Side-chain substitutions in a nanobody against a plasmid stabilization system protein

The starting design is a nanobody (VHH) modelled against a plasmid stabilization system protein from Gammaproteobacteria. Its three binding loops, CDR1, CDR2 and CDR3, lie across two target helices and reach a neighboring strand. All structures and binding effects here are computed, and none has been tested experimentally.

Target sequence: MPKVKVSKEAATELEEAAAWYEKEQVGLGSRLIDAFEHAIQLLREPNPPLTPVQGEAARLGGKKLILHRFPFSLITVQFDQTITVVAFAHHSRKPGYWKERINL

Starting nanobody: QLQLVESGGGLVQPGGSLRLSCEASGFPLFLLRMYWYRQAPGKQRELVAFIFGATNIKYADSVKGRFTISRDNAKNTVYLQMNSLRPEDTAIYYCVTNRWYLEDATDYWGKGTPVTVSS

This is the structural model for those sequences.
């Protein structure tokens, strides 16, 4: 079973998004946290629901998990037995803004 | 800097009730996993309850149905309502948290609040 890590960049994006939602409606940021935790559990399963990202990053193994009920995707890369979430990407952001995080 | 301060402990008779509070400062607690642990004299520390997100609450079997964990995000405070207290609930109660989503998350501990259940 793969280990799942969350990078500092993805964590910051999660924290900012959750804070924004909580400010918009009490409890909504907490619901985002639940959705994120569920997504992390899905990544630990043998066949996580990942699809390739667009563009050159797919050749480097970039994949995404689309979050339920929120307009975000977890951008992942797998090395050895570890899946790293490199971005918590809002769907309105420029596609591939996170691509430099995959080469690291 | 993230800090936790517990309060609400004290001496209570068996069958009584207490409400513990844990106020967090320096970070929004709704992002965090929040735990209550307890340690009785001469015993190992044990998990009592935890809460995170909107729907994730768990209790130790020994306290289910008697204790309720809750959270007030506006006050940045988590509570432990302890009902039907028994002498075996006597312990120092600690509030604990972490930023569980980080690779290298650090646990933060409060100083503890003592609870004594005695006739």
């Amino acid at each position: 079973m793969p280990k799942v890590k969350v990078s500092k960049e993805a964590a910051t994006e999660l924290e900012e998004a959750a804070a924004w939602y909580e400010k918009e409606q009490v409890g909504l940021g907490s619901r985002l946290i639940d959705a994120f935790e569920h997504a992390i559990q899905l990544l630990r399963e043998p066949n996580p629901p990942l699809t390739p990202v667009q563009g050159e990053a797919a050749r480097l193994g970039g994949k995404k998990l689309i979050l339920h009920r929120f307009p975000f995707s977890l951008i992942t890369v797998q090395f050895d037995q570890t899946i790293t979430v490199v971005a918590f990407a809002h769907h309105s952001r420029k596609p591939g803004y996170w691509k430099e995080r995959i080469n690291l | 800097q993230l800090q936790l301060v517990e309060s609400g402990g004290g001496l209570v008779q068996p069958g009584g009730s207490l409400r513990l509070s844990c106020e967090a400062s320096g970070f929004p607690l709704f992002l965090l996993r929040m735990y209550w642990y307890r340690q009785a004299p001469g015993k190992q520390r044990e998990l009592v309850a935890f809460i995170f997100g909107a729907t994730n609450i768990k209790y130790a079997d020994s306290v289910k149905g008697r204790f309720t964990i809750s959270r007030d995000n506006a006050k940045n405070t988590v509570y432990l309502q302890m009902n039907s207290l028994r002498p075996e609930d006597t312990a120092i109660y600690y509030c604990v948290t972490n930023r569980w989503y980080l690779e290298d998350a650090t646990d933060y501990w409060g100083k503890g609040t003592p609870v004594t259940v005695s006739s």

In CDR1, Phe30 and Leu31 each touch both helices. CDR2 runs along the second helix, where Ala54, Thr55 and Asn56 hydrogen-bond to target Asp34. In CDR3, Arg99 forms a salt bridge with target Glu15, Trp100 rests on target Phe36 and Glu37, and Tyr101 lies against the first helix. Each step below makes one substitution in the running best, which is initially this design.

1. What does F30Q do in CDR1? It is predicted to destabilize the complex. Phe30 rests against target Ala18, Glu22 and Gly29, whereas glutamine only grazes that area. Alanine and glycine leave room on a helix surface, and a broad ring probably covers it better than a flexible polar chain. Phe30 stays.

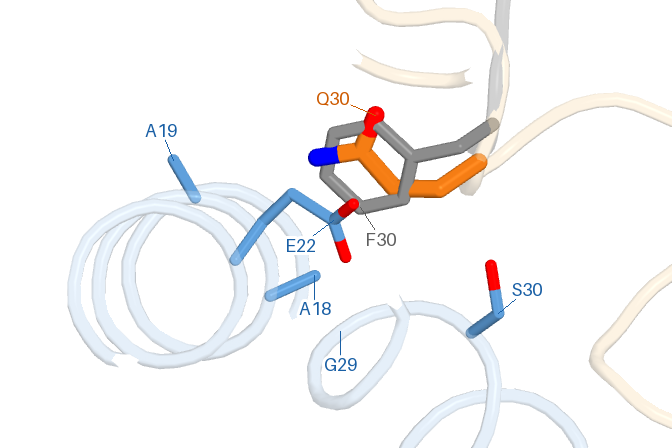
F30Q beside target Ala18, Glu22 and Gly29, with the old side chain gray, the new one orange and target residues blue. Dashes in these pictures mark polar contacts in a single prediction; the text follows the consensus of the predictions, so the two can differ.

2. How does D104E in CDR3 fare? Predicted stability is about the same. Neither residue keeps a steady contact with the target, and the substitution adds one methylene while preserving the charge. The running best keeps Asp104.

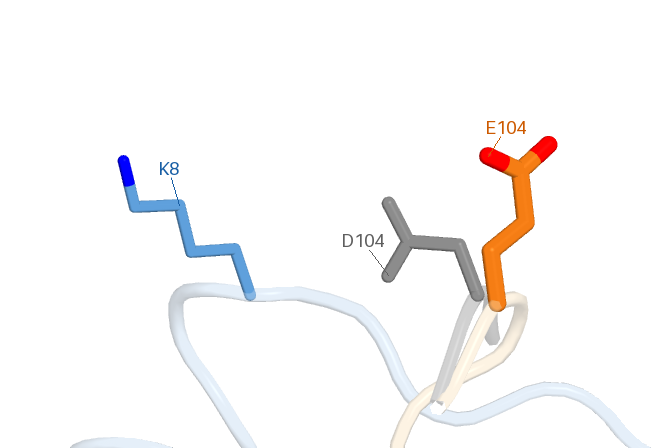
D104E, shown with target Lys8.

3. What happens with Y101K in CDR3? The substitution is predicted to destabilize the complex. Tyr101 lies against target Ala11, Leu14 and Glu15 and hydrogen-bonds to Glu15, while lysine merely brushes target Val6 and Lys8. A positive charge might seem a good partner for Glu15, but no such pair forms, and both the packing and the hydrogen bond are lost. Tyr101 is retained.

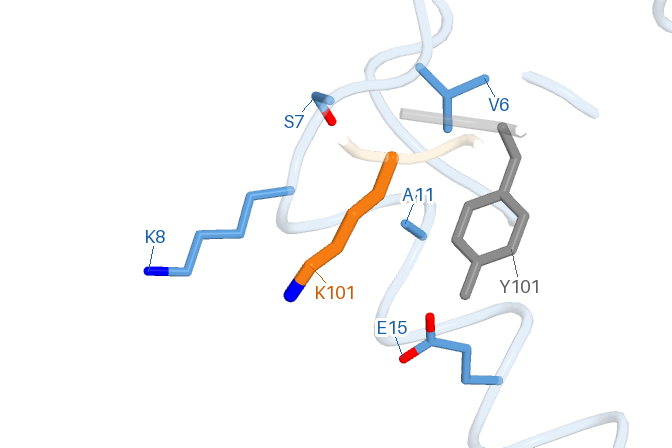
Y101K near target Val6, Lys8, Ala11 and Glu15, with the old binder laid onto the new pose.

4. What does removing a methyl group through T55S do in CDR2? It leaves predicted stability essentially unchanged. Thr55 hydrogen-bonds to target Asp34 through both backbone and side chain, and serine makes only slight contact there. The contacts do not explain why that loss costs so little. Thr55 remains.

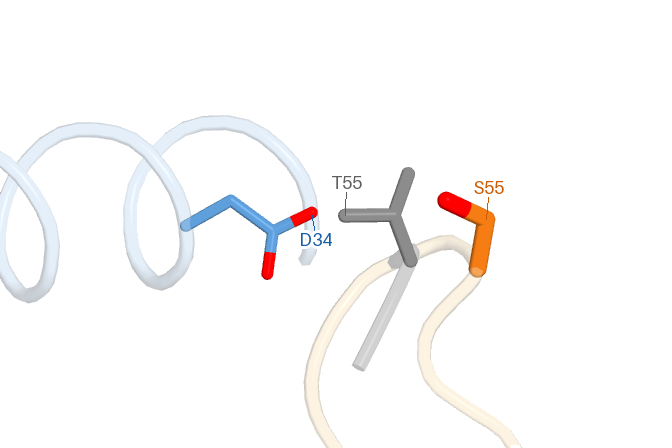
T55S next to target Asp34.

5. How does the complex respond to F52Q in CDR2? This substitution is predicted to stabilize it, and the variant becomes the running best. Phe52 leans on target Glu37, whereas glutamine lightly touches target Ile33, Asp34 and Glu37. Binder Asn56 also loses its hydrogen bond to Asp34, so the contacts alone do not account for the gain. A polar amide may suit these acidic surroundings better than a bulky ring.

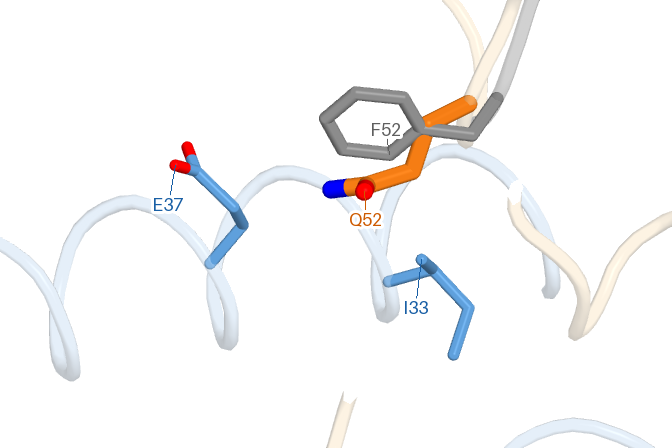
F52Q with target Ile33 and Glu37.

6. What comes of putting a charge into CDR1 with L31R? It is predicted to destabilize the complex severely. Like leucine, arginine sits against target Glu15 and Ile33, and it gains no salt bridge. The likely cost is holding a long, charged side chain against nonpolar Ile33 without compensation. Leu31 stays in the running best.

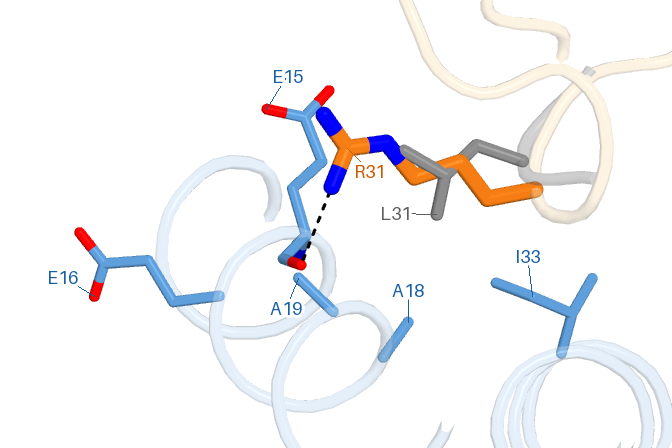
L31R among target Glu15, Ala18 and Ile33.

7. What is the effect of L102M in CDR3? The predicted complex is about as stable as before. Leucine skims target Ala11, and methionine skims Lys8 as well, so one loosely engaged nonpolar residue replaces another. The substitution is not carried forward.

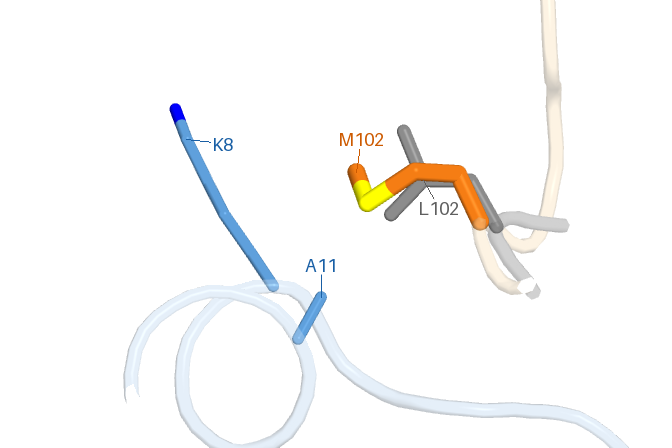
L102M near target Lys8 and Ala11.

8. How does G53Y play out in CDR2? It is predicted to destabilize the complex greatly, and Gly53 is kept. Glycine sits in light contact with target Ser30, Ile33 and Asp34. The tyrosine variant cannot be placed reliably on the target, so its contacts are unknown. Plausibly, the loop passes too close to the helix to admit a ring.

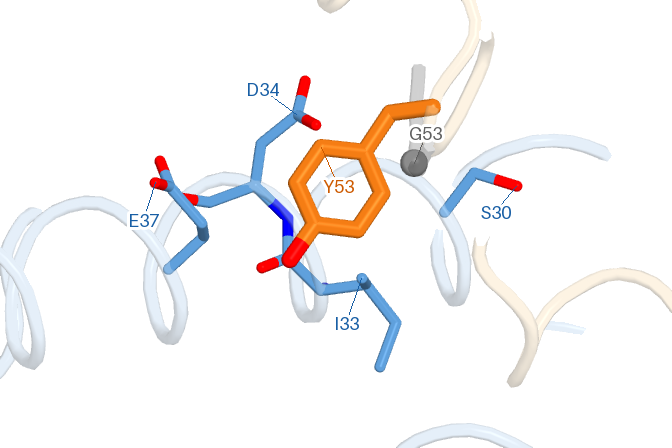
G53Y laid onto the earlier design's pose, with target Ser30, Ile33, Asp34 and Glu37.

9. What does moving a side-chain branch through L31I do in CDR1? It is predicted to stabilize the complex substantially, giving a new running best. Isoleucine keeps leucine's contacts with target Glu15 and Ile33 and adds Ala18, while the binder's framework residue Asn73 settles against target Glu22. Because leucine and isoleucine are nonpolar isomers, the gain probably reflects a better fit between the helices.

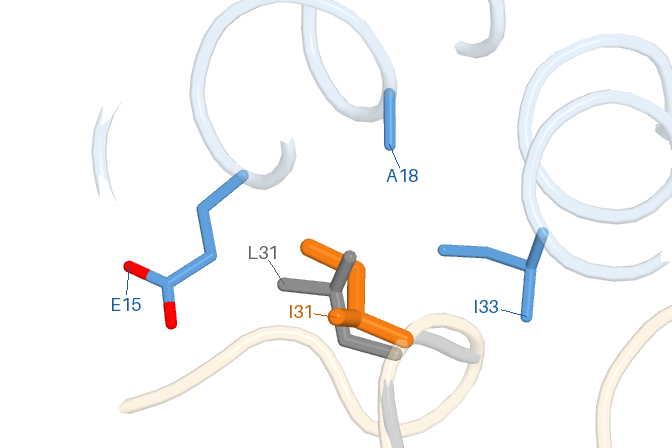
L31I with target Glu15, Ala18 and Ile33.

10. What if Q52F restores the original CDR2 residue now that Ile31 is present? The reversal is predicted to destabilize the complex. Phenylalanine presses on target Ile33 and Glu37, which glutamine only grazes. However, binder Ala54 loses its backbone hydrogen bond with target Ser30, and binder Trp100 loses contact with Ile33. The ring appears to gain its contacts at its neighbors' expense, and Gln52 stays.

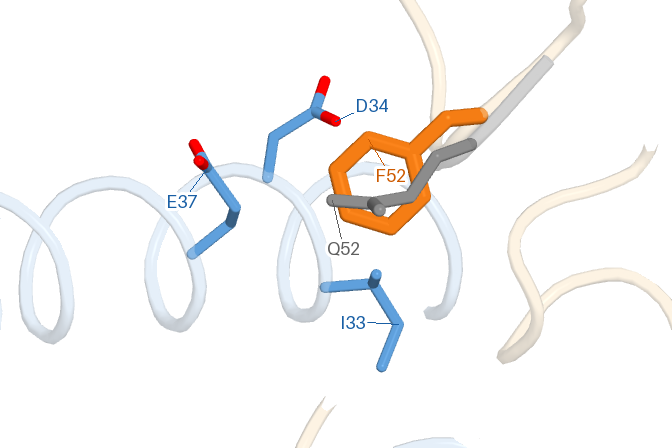
Q52F beside target Ile33, Asp34 and Glu37.

11. How does F30I, an exchange of nonpolar residues in CDR1, turn out? A large destabilization is predicted. Isoleucine retains the contacts with target Ala18, Glu22 and Gly29 and adds Ser30, but binder Ile31 no longer reaches Ala18, and Trp100 slips off target Ile33. Together with F30Q, this suggests that the ring's shape matters beyond its hydrophobicity. Phe30 is kept.

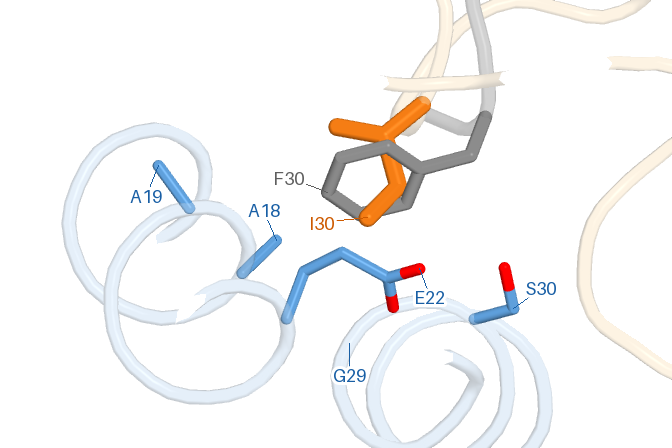
F30I with target Ala18, Glu22, Gly29 and Ser30.

12. What follows from L102H in CDR3? It is predicted to destabilize the complex, so Leu102 remains. Histidine sits more firmly against target Ala11 than leucine, which only brushes Val6 and Ala11. Since methionine is tolerated, a polar ring may be a poorer match for this nonpolar spot despite the closer contact.

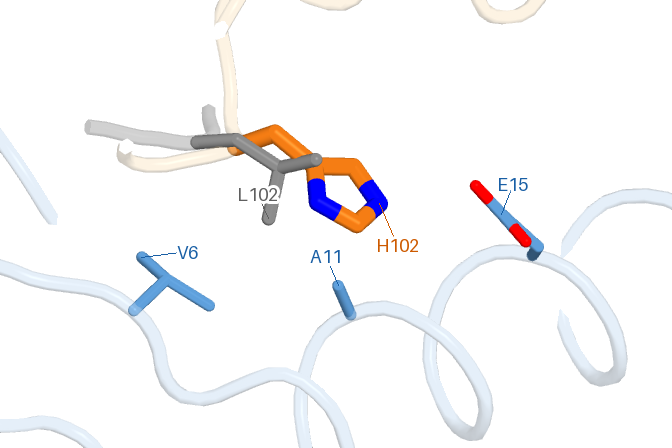
L102H near target Val6, Ala11 and Glu15.

13. What happens when E103Q removes a charge from CDR3? Predicted stability hardly moves. Glu103 forms salt bridges with target Lys3 and Lys5, while glutamine keeps only the packing against Lys5. Such charge pairs may add little when water competes for both partners. The running best retains Glu103.

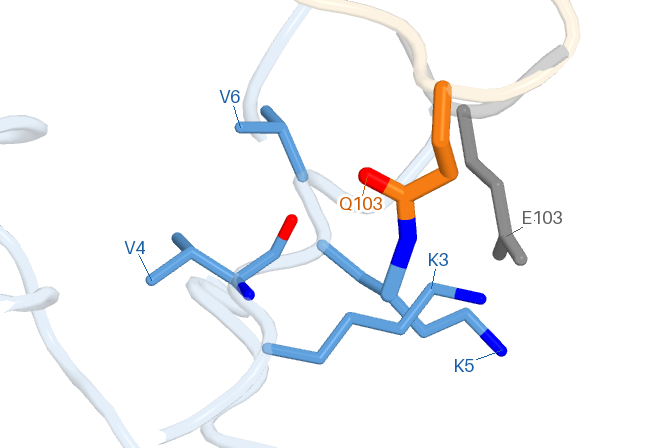
E103Q alongside target Lys3 and Lys5.

14. Where does Q52Y in CDR2 lead? It is predicted to destabilize the complex sharply. Tyrosine replaces glutamine's light contacts with packing against target Glu37. Binder Arg33 gains a salt bridge to Glu37 and Asn56 a hydrogen bond to target Asp34, but binder Asn73 loses its packing against target Glu22 and its hydrogen bond to Ser30. As with phenylalanine, a ring here seems to disturb the fit elsewhere. Gln52 stays.

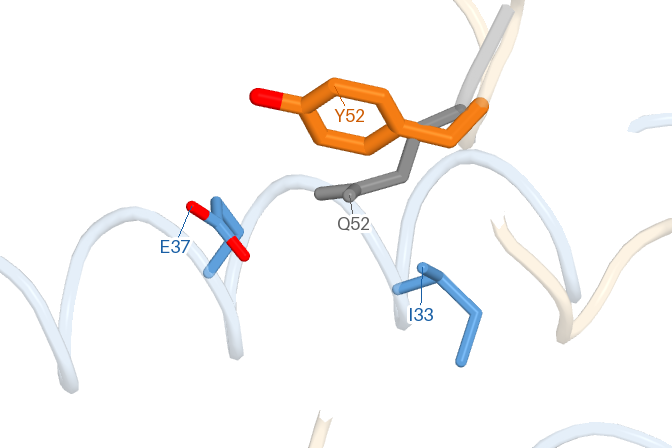
Q52Y with target Ile33 and Glu37.

15. What does M34T do in CDR1? It is predicted to stabilize the complex and joins the running best. Neither methionine nor threonine makes steady contact with the target, so the contacts offer no explanation. This position usually faces a nanobody's core, and it might influence how the loop sits.

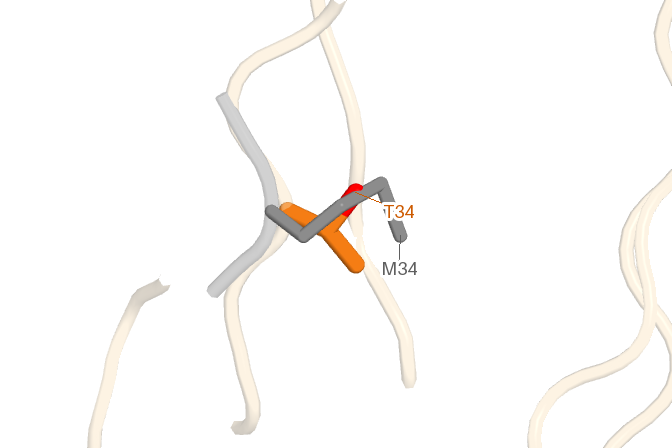
M34T, with no target residue close enough to be drawn.

16. How does G53S fare in CDR2? It is predicted to destabilize the complex strongly, and Gly53 is retained. Serine turns glycine's light contact with target Asp34 into a hydrogen bond. Binder Phe30 also gains contact with target Ser30, and binder Arg33 and Gln52 engage target Glu37. Yet binder Ala54 loses its backbone hydrogen bond with Ser30 and its packing against target Ser30 and Arg31. Even a small side chain seems to spoil the loop's close approach.

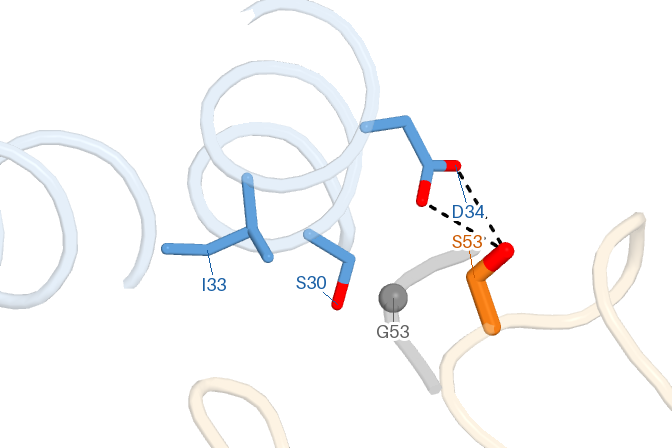
G53S beside target Ser30, Ile33 and Asp34.

The best design overall carries L31I+M34T+F52Q. Its interface is modelled with confidence, and it is predicted to form a much more stable complex than the starting design.

Final nanobody: QLQLVESGGGLVQPGGSLRLSCEASGFPLFILRTYWYRQAPGKQRELVAFIQGATNIKYADSVKGRFTISRDNAKNTVYLQMNSLRPEDTAIYYCVTNRWYLEDATDYWGKGTPVTVSS

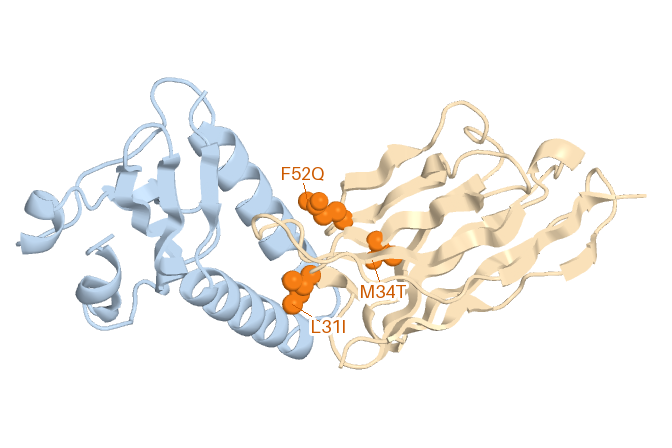
The whole final complex, with the target pale blue, the binder pale orange and side chains that differ from the start as orange spheres.

For this target, the predictions favor well-fitted nonpolar side chains across the two helices. In the binder, that means phenylalanine at 30 over target Ala18 and Gly29, isoleucine at 31 between target Ala18 and Ile33, and tyrosine at 101 to cover the first helix and hydrogen-bond to target Glu15. Binder Ala54, Arg71, Asn73, Arg99 and Trp100 also carry the modelled interface, although no step tests them directly.

In CDR2, the predictions favor glycine at 53, which appears to let Ala54 lie against the second helix, and glutamine at 52 near the target's acidic residues. Threonine is preferred to methionine at binder position 34, while conservative substitutions at 55, 102, 103 and 104 make little difference. The predictions argue against phenylalanine or tyrosine at 52, added bulk at 53, arginine at 31, histidine at 102 and loss of the rings at 30 and 101. They also caution against adding a contact if it displaces those around it.